A nanobody against an Xcc1710-like domain

The surface covered by this nanobody runs from the strands of a small domain onto a neighbouring helix, and it mixes aliphatic side chains with charged ones. The target is an Xcc1710-like domain-containing protein from Pseudomonadota, and the sequence used may be just one domain of it. All structures and outcomes here are computational predictions, not measured results.

Target: MKLTLETSAANLISAWEPDAIRVGKNWLRGHLILSSQHIIRDWAVTAPEALQAHDLKPAIDLGPKIILLGTGNRMVLPDINLMTELASQGIGLEIMDTPAACRTYNVLIHEYRDVVAALFIG

Starting nanobody: QVQLVESGGGLVQAEGSLRLSCLVSGDTSGIIIYGWYRQAPGKQREFVARIILRVSIEYADSVRGRFTISKDNSKKTLYLQMGSLQPEDTAVYYCRLRLFSDYWGQGTQVTVSS

A model of the two together, with the target as the first chain:
Amino acid sequence: MKLTLETSAANLISAWEPDAIRVGKNWLRGHLILSSQHIIRDWAVTAPEALQAHDLKPAIDLGPKIILLGTGNRMVLPDINLMTELASQGIGLEIMDTPAACRTYNVLIHEYRDVVAALFIG
Amino acid sequence: QVQLVESGGGLVQAEGSLRLSCLVSGDTSGIIIYGWYRQAPGKQREFVARIILRVSIEYADSVRGRFTISKDNSKKTLYLQMGSLQPEDTAVYYCRLRLFSDYWGQGTQVTVSS
């Protein structure tokens, strides 16, 4: 196990509430994008139903193979064209509620650094 | 609880093919990673192939192009199609499922003779 990467570099989600997530020791509010190395605050989106591919550009620019889309406190399906557009760029889009996205992100980031979480929070 | 049973191993000649199966029983909701690993005598267990969620498949460099991982959700079975087998592929092959915990099968022996 590569303990050094898990303890020194990776952003892990340590707790989740309906209106916040905890990354490391910090509680973060507002919609955000998260990878092992980066936190992008102030993700300017309104609702998962209205999400478009250009809204995911900050996540895409981090170079992931997988984007986990957390749609908030309940599962919401965005436009089907979103998955197709990301797939054309070699990116798998996985859609789930935000608590599931947090848990899935944590499992993947220990073994796989090409994952980005795009999270609706609150 | 989840149980994994591998099958399909055996003795095969170099350049031959085998298909390994991993039958999954129990509650499989929430599986994040489906994988195959192998362990040759005296060596550490090493990654072979995995499916991450529904969208990403990865292979170890040593098997890329020769092995194919797949799953059949209706049969609850994970497969590893192994082609162009070489003696260096000789190992015990394990299937792995990751949910909240790791689940490992007991392994199936693959022996590739020259």
């Amino acid at each position: 196990m590569k303990l050094t990467l898990e303890t020194s570099a990776a952003n892990l989600i340590s707790a989740w509430e309906p209106d916040a997530i905890r990354v490391g020791k910090n509680w973060l509010r507002g919609h955000l994008i998260l990878s092992s190395q980066h936190i992008i605050r102030d993700w300017a989106v309104t609702a998962p139903e209205a999400l478009q591919a250009h809204d995911l550009k900050p996540a895409i620019d981090l170079g992931p193979k997988i984007i986990l889309l957390g749609t908030g406190n309940r599962m919401v399906l965005p436009d089907i064209n979103l998955m197709t557009e990301l797939a054309s760029q070699g990116i798998g889009l996985e859609i789930m509620d935000t608590p599931a996205a947090c848990r899935t992100y944590n499992v993947l980031i220990h073994e796989y650094r090409d994952v980005v979480a795009a999270l609706f929070i609150g | 609880q989840v149980q994994l049973v591998e099958s399909g191993g055996g003795l095969v000649q170099a350049e031959g093919s085998l298909r390994l199966s991993c039958l999954v029983s129990g509650d499989t909701s929430g599986i994040i990673i489906y994988g195959w690993y192998r362990q040759a005598p005296g060596k550490q267990r090493e990654f072979v192939a995995r499916i991450i969620l529904r969208v990403s498949i990865e292979y170890a460099d040593s098997v890329r192009g020769r092995f194919t991982i797949s799953k059949d959700n209706s049969k609850k079975t994970l497969y590893l199609q192994m082609g162009s087998l070489q003696p260096e592929d000789t190992a015990v092959y394990y299937c792995r499922l990751r949910l909240f915990s790791d689940y490992w099968g007991q392994g199936t022996q693959v022996t590739v003779s020259s």

Residues are numbered sequentially along each chain, without an antibody numbering scheme. In the starting model, the binder's CDR1 lays Ile32 against target Thr104, Val107 and Leu108, and Ile33 against Leu108. In CDR2, Ile52 meets target Ile66, Leu108 and Tyr112, while residues 53 to 56 follow the strands around target Ile66 and Glu94. Binder Arg54 forms a salt bridge with Glu94, and binder Arg50 and Arg96 pair with target Glu111. CDR3 rests Arg98 and Phe100 on the helix. Each candidate carries substitutions in the binder and is compared with the parent sequence, the highest-ranked design at that point.

The first candidate, S56N, ranks better and becomes the parent sequence. Ser56, in CDR2, touches target Ile66 and forms a hydrogen bond with target Tyr112. Asn56 keeps the Ile66 contact but gives up the bond, and binder Glu58 also loses its hold on Tyr112. These contacts do not explain the gain, though they suggest that the hydrogen bond is dispensable.

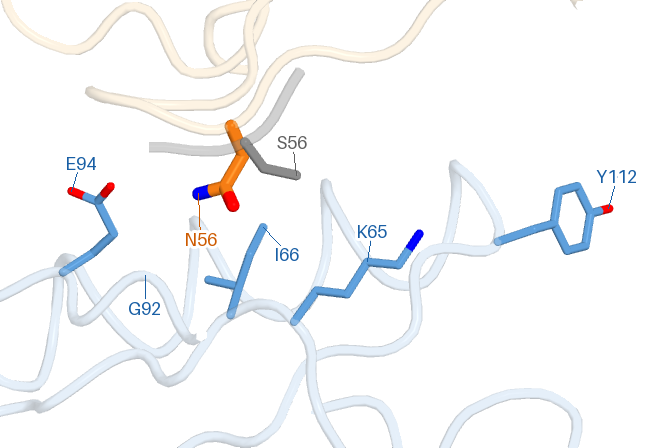
S56N beside target Ile66, Glu94 and Tyr112, with the old side chain in gray, the new one in orange and target residues in blue. Here and below, any dashes link polar atoms that lie close in one sampled model; a bond that most other predictions lack is treated as absent in the text.

With N56W, R98Y and F100K together, the modelled interface deteriorates sharply. In the parent, these positions touch target Ile66, Val107 and Arg103, respectively, but the candidate cannot be placed reliably on the target. Tryptophan may be too bulky beside Ile66, and lysine would bring a positive charge toward Arg103, although the effects cannot be separated.

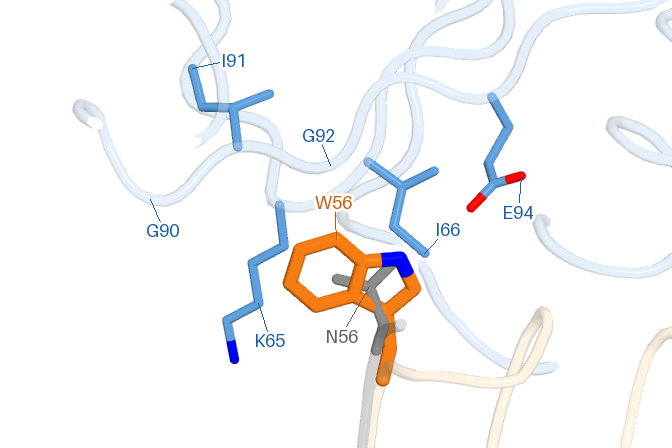
N56W with target Lys65, Ile66, Gly92 and Glu94.

The combination of N56I, E58D and L99A ranks worse. Ile56 still lies against target Ile66, and binder Leu53 now reaches that residue too. Asp58 grazes target Tyr112, where Glu58 had no stable contact, and Ala99 in CDR3 is as marginal to target Val107 as leucine was. No obvious loss accounts for the result, and Asn56 stays in the parent.

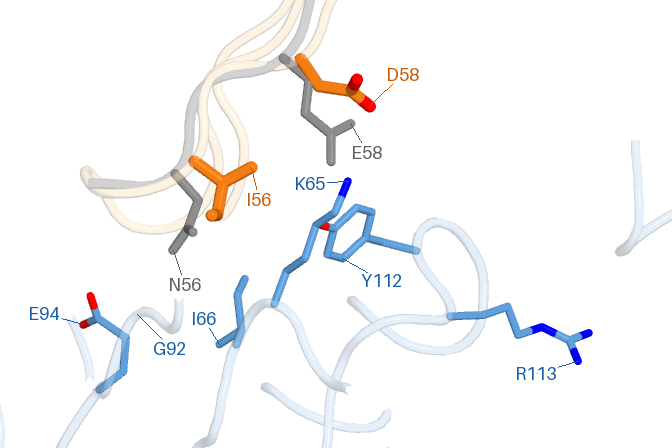
N56I and E58D near target Ile66 and Tyr112.

For L53Q, R54Q and L99F, predicted affinity decreases greatly, and no dependable binding mode emerges. The parent's Leu53 lies between target Glu94 and Thr104, while Arg54 rests against Glu94 and bonds to it through the backbone. The glutamines remove a hydrophobic side chain and a positive charge from this stretch of CDR2. Either could matter, as could the ring introduced at position 99, on the fringe of target Val107.

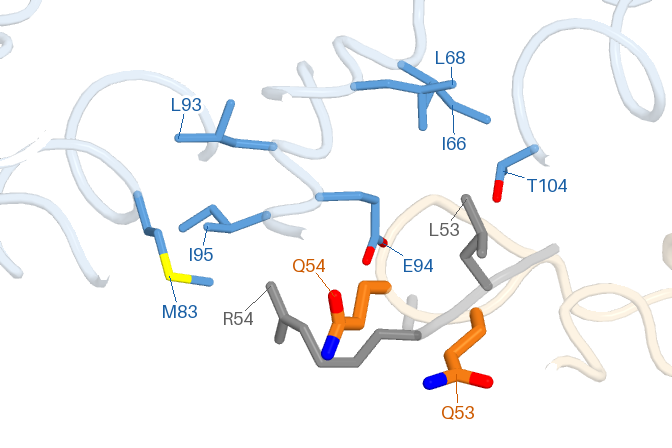
L53Q and R54Q superimposed on the parent's pose, with target Ile66, Leu68, Glu94 and Thr104.

A candidate bearing I32W, R54I and E58W is strongly disfavored by the calculation, which finds no convincing complex. Ile32 normally fits against target Thr104, Val107 and Leu108, where an indole ring may lack room. Isoleucine at 54 also removes the charge beside target Glu94, and Trp58 adds bulk at a position making no lasting contact. The loss belongs to the set as a whole.

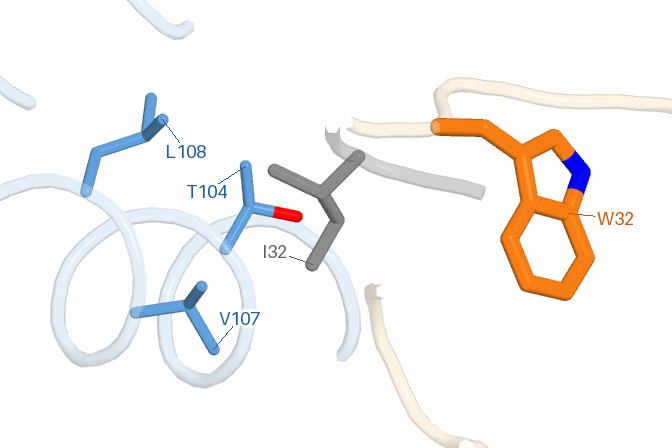
I32W against target Thr104, Val107 and Leu108.

L53R, made alone, ranks far worse and leaves the nanobody's placement uncertain. An arginine might seem a natural partner for target Glu94, but the leucine it replaces also touches target Thr104, near the nonpolar side chains of Ile66, Leu68 and Leu108. This space probably suits a compact hydrocarbon better than a long, charged group that needs water or well-placed partners.

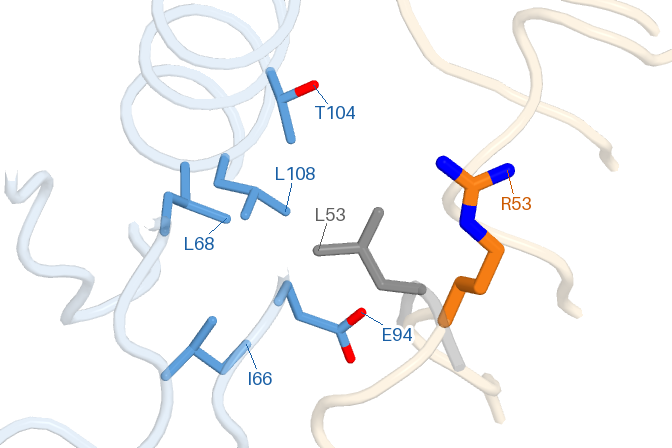
L53R superimposed on the parent's pose, among target Ile66, Leu68, Glu94, Thr104 and Leu108.

When V55S, N56V and F100Y are combined, the modelled interface improves, and all three pass into the parent sequence. Val55 only brushes target Glu94 in the preceding model, whereas Ser55 forms a hydrogen bond with it and touches target Ile66. Val56 retains Ile66 and adds target Tyr112. Tyr100 keeps the ring against target Arg103 and adds a hydrogen bond to it. Each change is chemically plausible, but none can be credited individually.

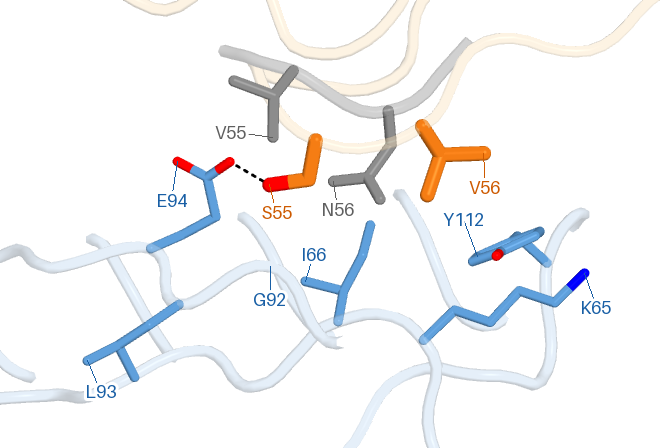
V55S and N56V with target Ile66, Gly92, Glu94 and Tyr112.

With L53Y, predicted affinity decreases steeply, and the model no longer settles on a trustworthy arrangement. Tyrosine is uncharged, so charge alone cannot account for the behaviour of this position. Both it and arginine are larger than leucine and end in polar groups, which suggests that the space between target Glu94 and Thr104 selects for size and shape as well as hydrophobicity.

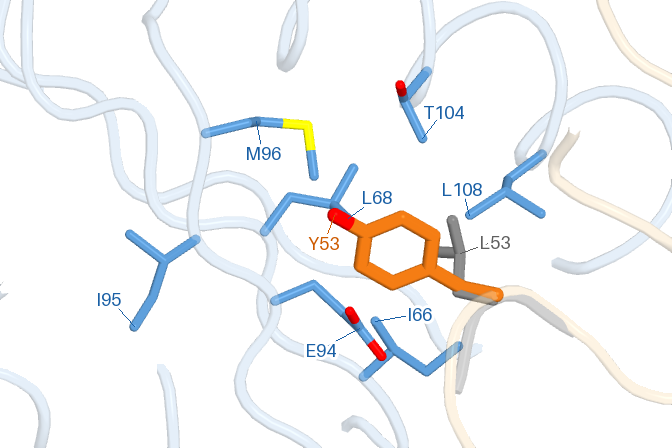
L53Y superimposed on the parent's pose, with target Leu68, Glu94, Met96, Thr104 and Leu108.

The CDR3 substitution R96L is heavily disfavored. Arg96 forms a salt bridge with target Glu111, while Leu96 finds no stable partner. Binder Arg98 takes up a salt bridge with the glutamate, and CDR2 shifts, with Ser55 leaving target Ile66 for Gly92 and Glu94 and Val56 leaving Tyr112. The replacement ion pair apparently does not make up for the original.

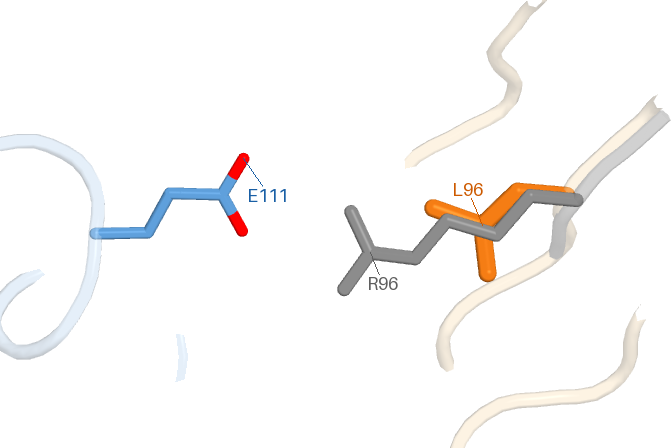
R96L and target Glu111.

The pair G30N and L99S ranks better, and both substitutions are carried forward. Position 30, in CDR1, has no persistent target contact as either glycine or asparagine, and Ser99 skims target Val107 just as Leu99 does. The contacts leave the gain unexplained. An effect on loop conformation is possible, as is a benefit from making a peripheral side chain polar.

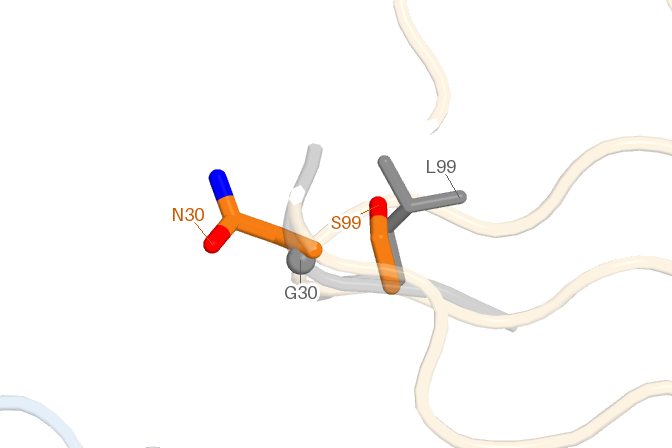
G30N and L99S, with no target residue near enough to be drawn.

E58D on its own leaves the ranking essentially unchanged, so the parent keeps glutamate. Glu58 lies against target Tyr112 in this parent, and the shorter aspartate scarcely reaches it. That contact seems to contribute little. The result also hints that E58D was not the main liability alongside N56I and L99A, although the parent sequence has since changed.

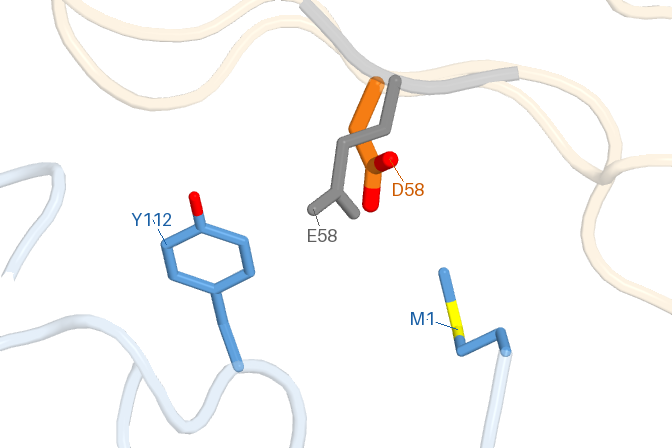
E58D near target Met1 and Tyr112.

Combining R96G with Y100F makes the modelled interface deteriorate markedly. Glycine abolishes the salt bridge from position 96 to target Glu111, and binder Arg98 again turns to the glutamate, this time leaving target Val107. Phe100 loses the hydrogen bond to target Arg103 but touches both Arg103 and Val107. The resemblance to R96L points toward position 96, without this candidate isolating it.

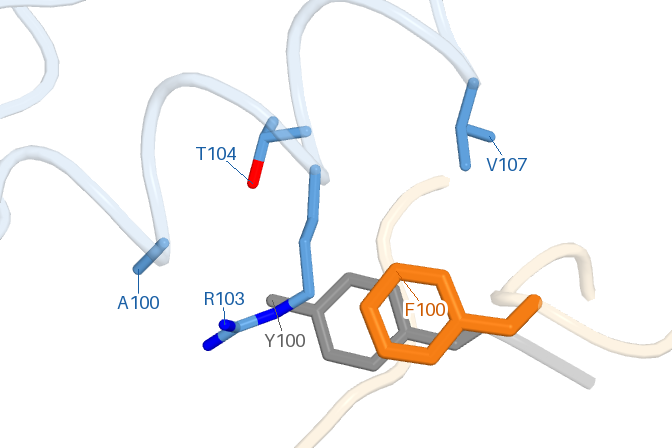
Y100F with target Ala100, Arg103, Thr104 and Val107.

The candidate with R54W and S99V ranks much worse. Trp54 preserves the backbone hydrogen bond to target Glu94 and lies against that residue, but it cannot reproduce arginine's salt bridge. Binder Arg50 also loses its salt bridge with target Glu111, while Val99 remains at the margin of target Val107. Weaker charge pairing at both glutamates is a likely cause, though S99V may share the responsibility.

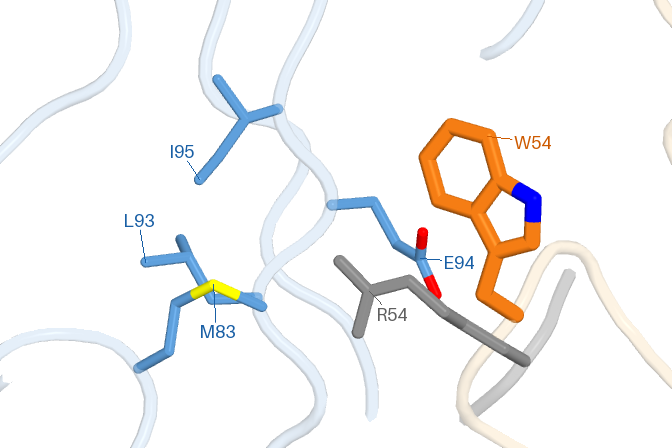
R54W beside target Met83, Leu93, Glu94 and Ile95.

For R54H, R96K and Y100Q together, predicted affinity decreases. His54 keeps the backbone bond to target Glu94, with a further hydrogen bond in place of the salt bridge. Lys96 does pair with target Glu111, as does binder Arg98, but binder Arg50 loses its pairing and binder Asp102 comes close to the like-charged glutamate. Gln100 makes only glancing contact with target Arg103 and Val107. Several modest compromises may add up here, and the parent is retained.

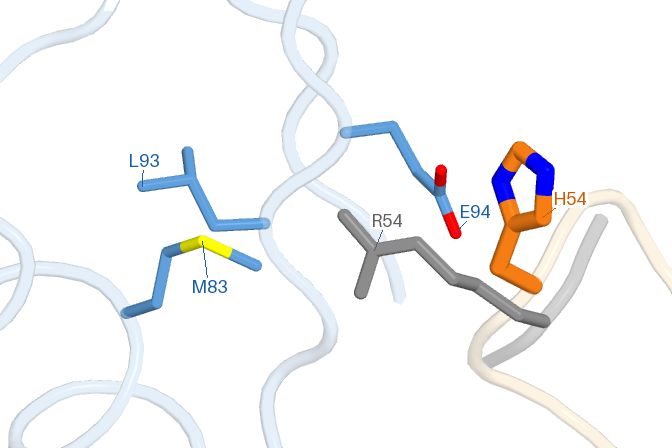
R54H beside target Met83, Leu93 and Glu94.

In CDR1, I33Y is disfavored by the calculation. Ile33 sits against target Leu108, and tyrosine exchanges this contact for a hydrogen bond to target Glu111. The glutamate already has charged partners in the parent, so another polar contact is probably worth less than the nonpolar cover it costs.

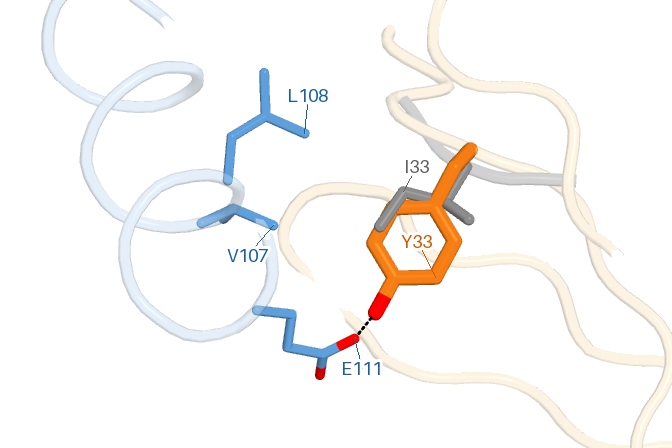
I33Y with target Val107, Leu108 and Glu111.

Y100F, now by itself, ranks about level with the parent, which keeps tyrosine. The hydrogen bond to target Arg103 disappears, but the ring stays against that residue and also meets target Val107. The hydroxyl therefore appears optional. Because the same parent was used for the R96G and Y100F pair, that large loss can now be attributed mainly to R96G.

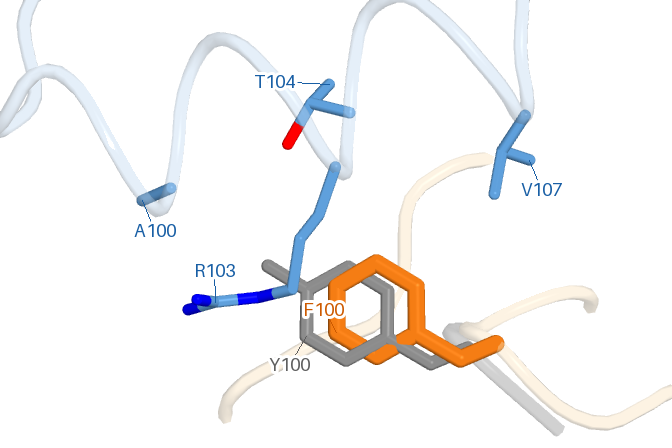
Y100F near target Arg103, Thr104 and Val107.

With Y34L, the modelled interface improves, and leucine enters the parent sequence. Neither side chain at this CDR1 position makes a lasting contact with the target, so there is no direct explanation. The smaller residue may alter how the binder supports its neighbouring contact residues, Ile32 and Ile33.

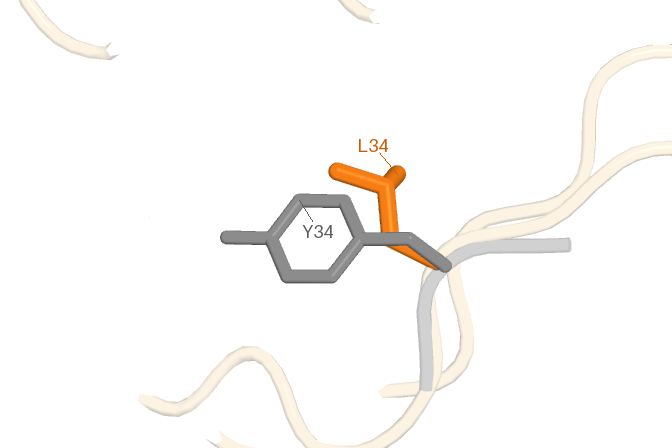
Y34L, with no target residue close enough to appear.

The single substitution R96K ranks far worse, despite conserving the charge. Lys96 fails to hold target Glu111, and binder Arg98 pairs with it once more. Binder Tyr100 gains contact with target Val107 and a hydrogen bond to Arg103 that this parent lacks, without rescuing the candidate. Lysine did reach Glu111 in the earlier combination, so it seems an unreliable partner, perhaps because it lacks the length and broad hydrogen-bonding group of arginine.

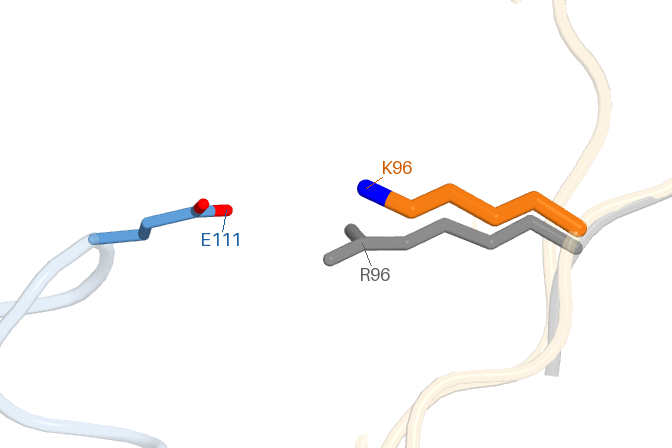
R96K and target Glu111.

The best design overall is thus the Y34L candidate, which differs from the start by G30N, Y34L, V55S, S56V, L99S and F100Y. It ranks far better than the starting nanobody, and its interface is predicted with confidence.

Final nanobody: QVQLVESGGGLVQAEGSLRLSCLVSGDTSNIIILGWYRQAPGKQREFVARIILRSVIEYADSVRGRFTISKDNSKKTLYLQMGSLQPEDTAVYYCRLRSYSDYWGQGTQVTVSS

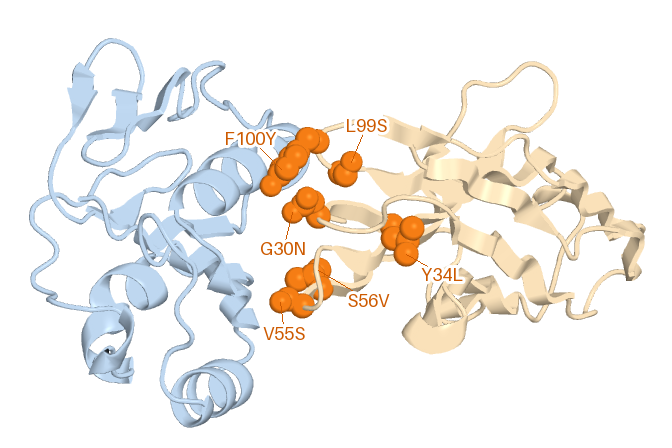
The final complex, with the target in pale blue, the binder in pale orange and side chains that differ from the start as orange spheres.

On this target, the predictions favor compact aliphatic side chains over the nonpolar surface, with arginines at the flanking glutamates. Binder Ile32, Ile33, Ile52 and Leu53 cover the patch formed by target Ile66, Thr104, Val107, Leu108 and Tyr112. Binder Arg96 and Arg50 pair with target Glu111, and Arg54 and Ser55 engage target Glu94. The evidence is most direct for Arg96, Leu53 and Ile33, where single substitutions rank worse. Arg54 was changed only in combinations, and Arg50 and Ile52 were never varied.

The calculation also favors a modest side chain such as valine at 56, against target Ile66, and accepts either aromatic ring tried at 100, against target Arg103, and either acid at 58. Substitutions with little or no target contact can help, as Y34L and the pairing of G30N with L99S suggest. The changes it disfavors most clearly are a larger, polar-tipped residue at 53, trading the nonpolar contact at 33 for a hydrogen bond, and replacing Arg96, even with lysine.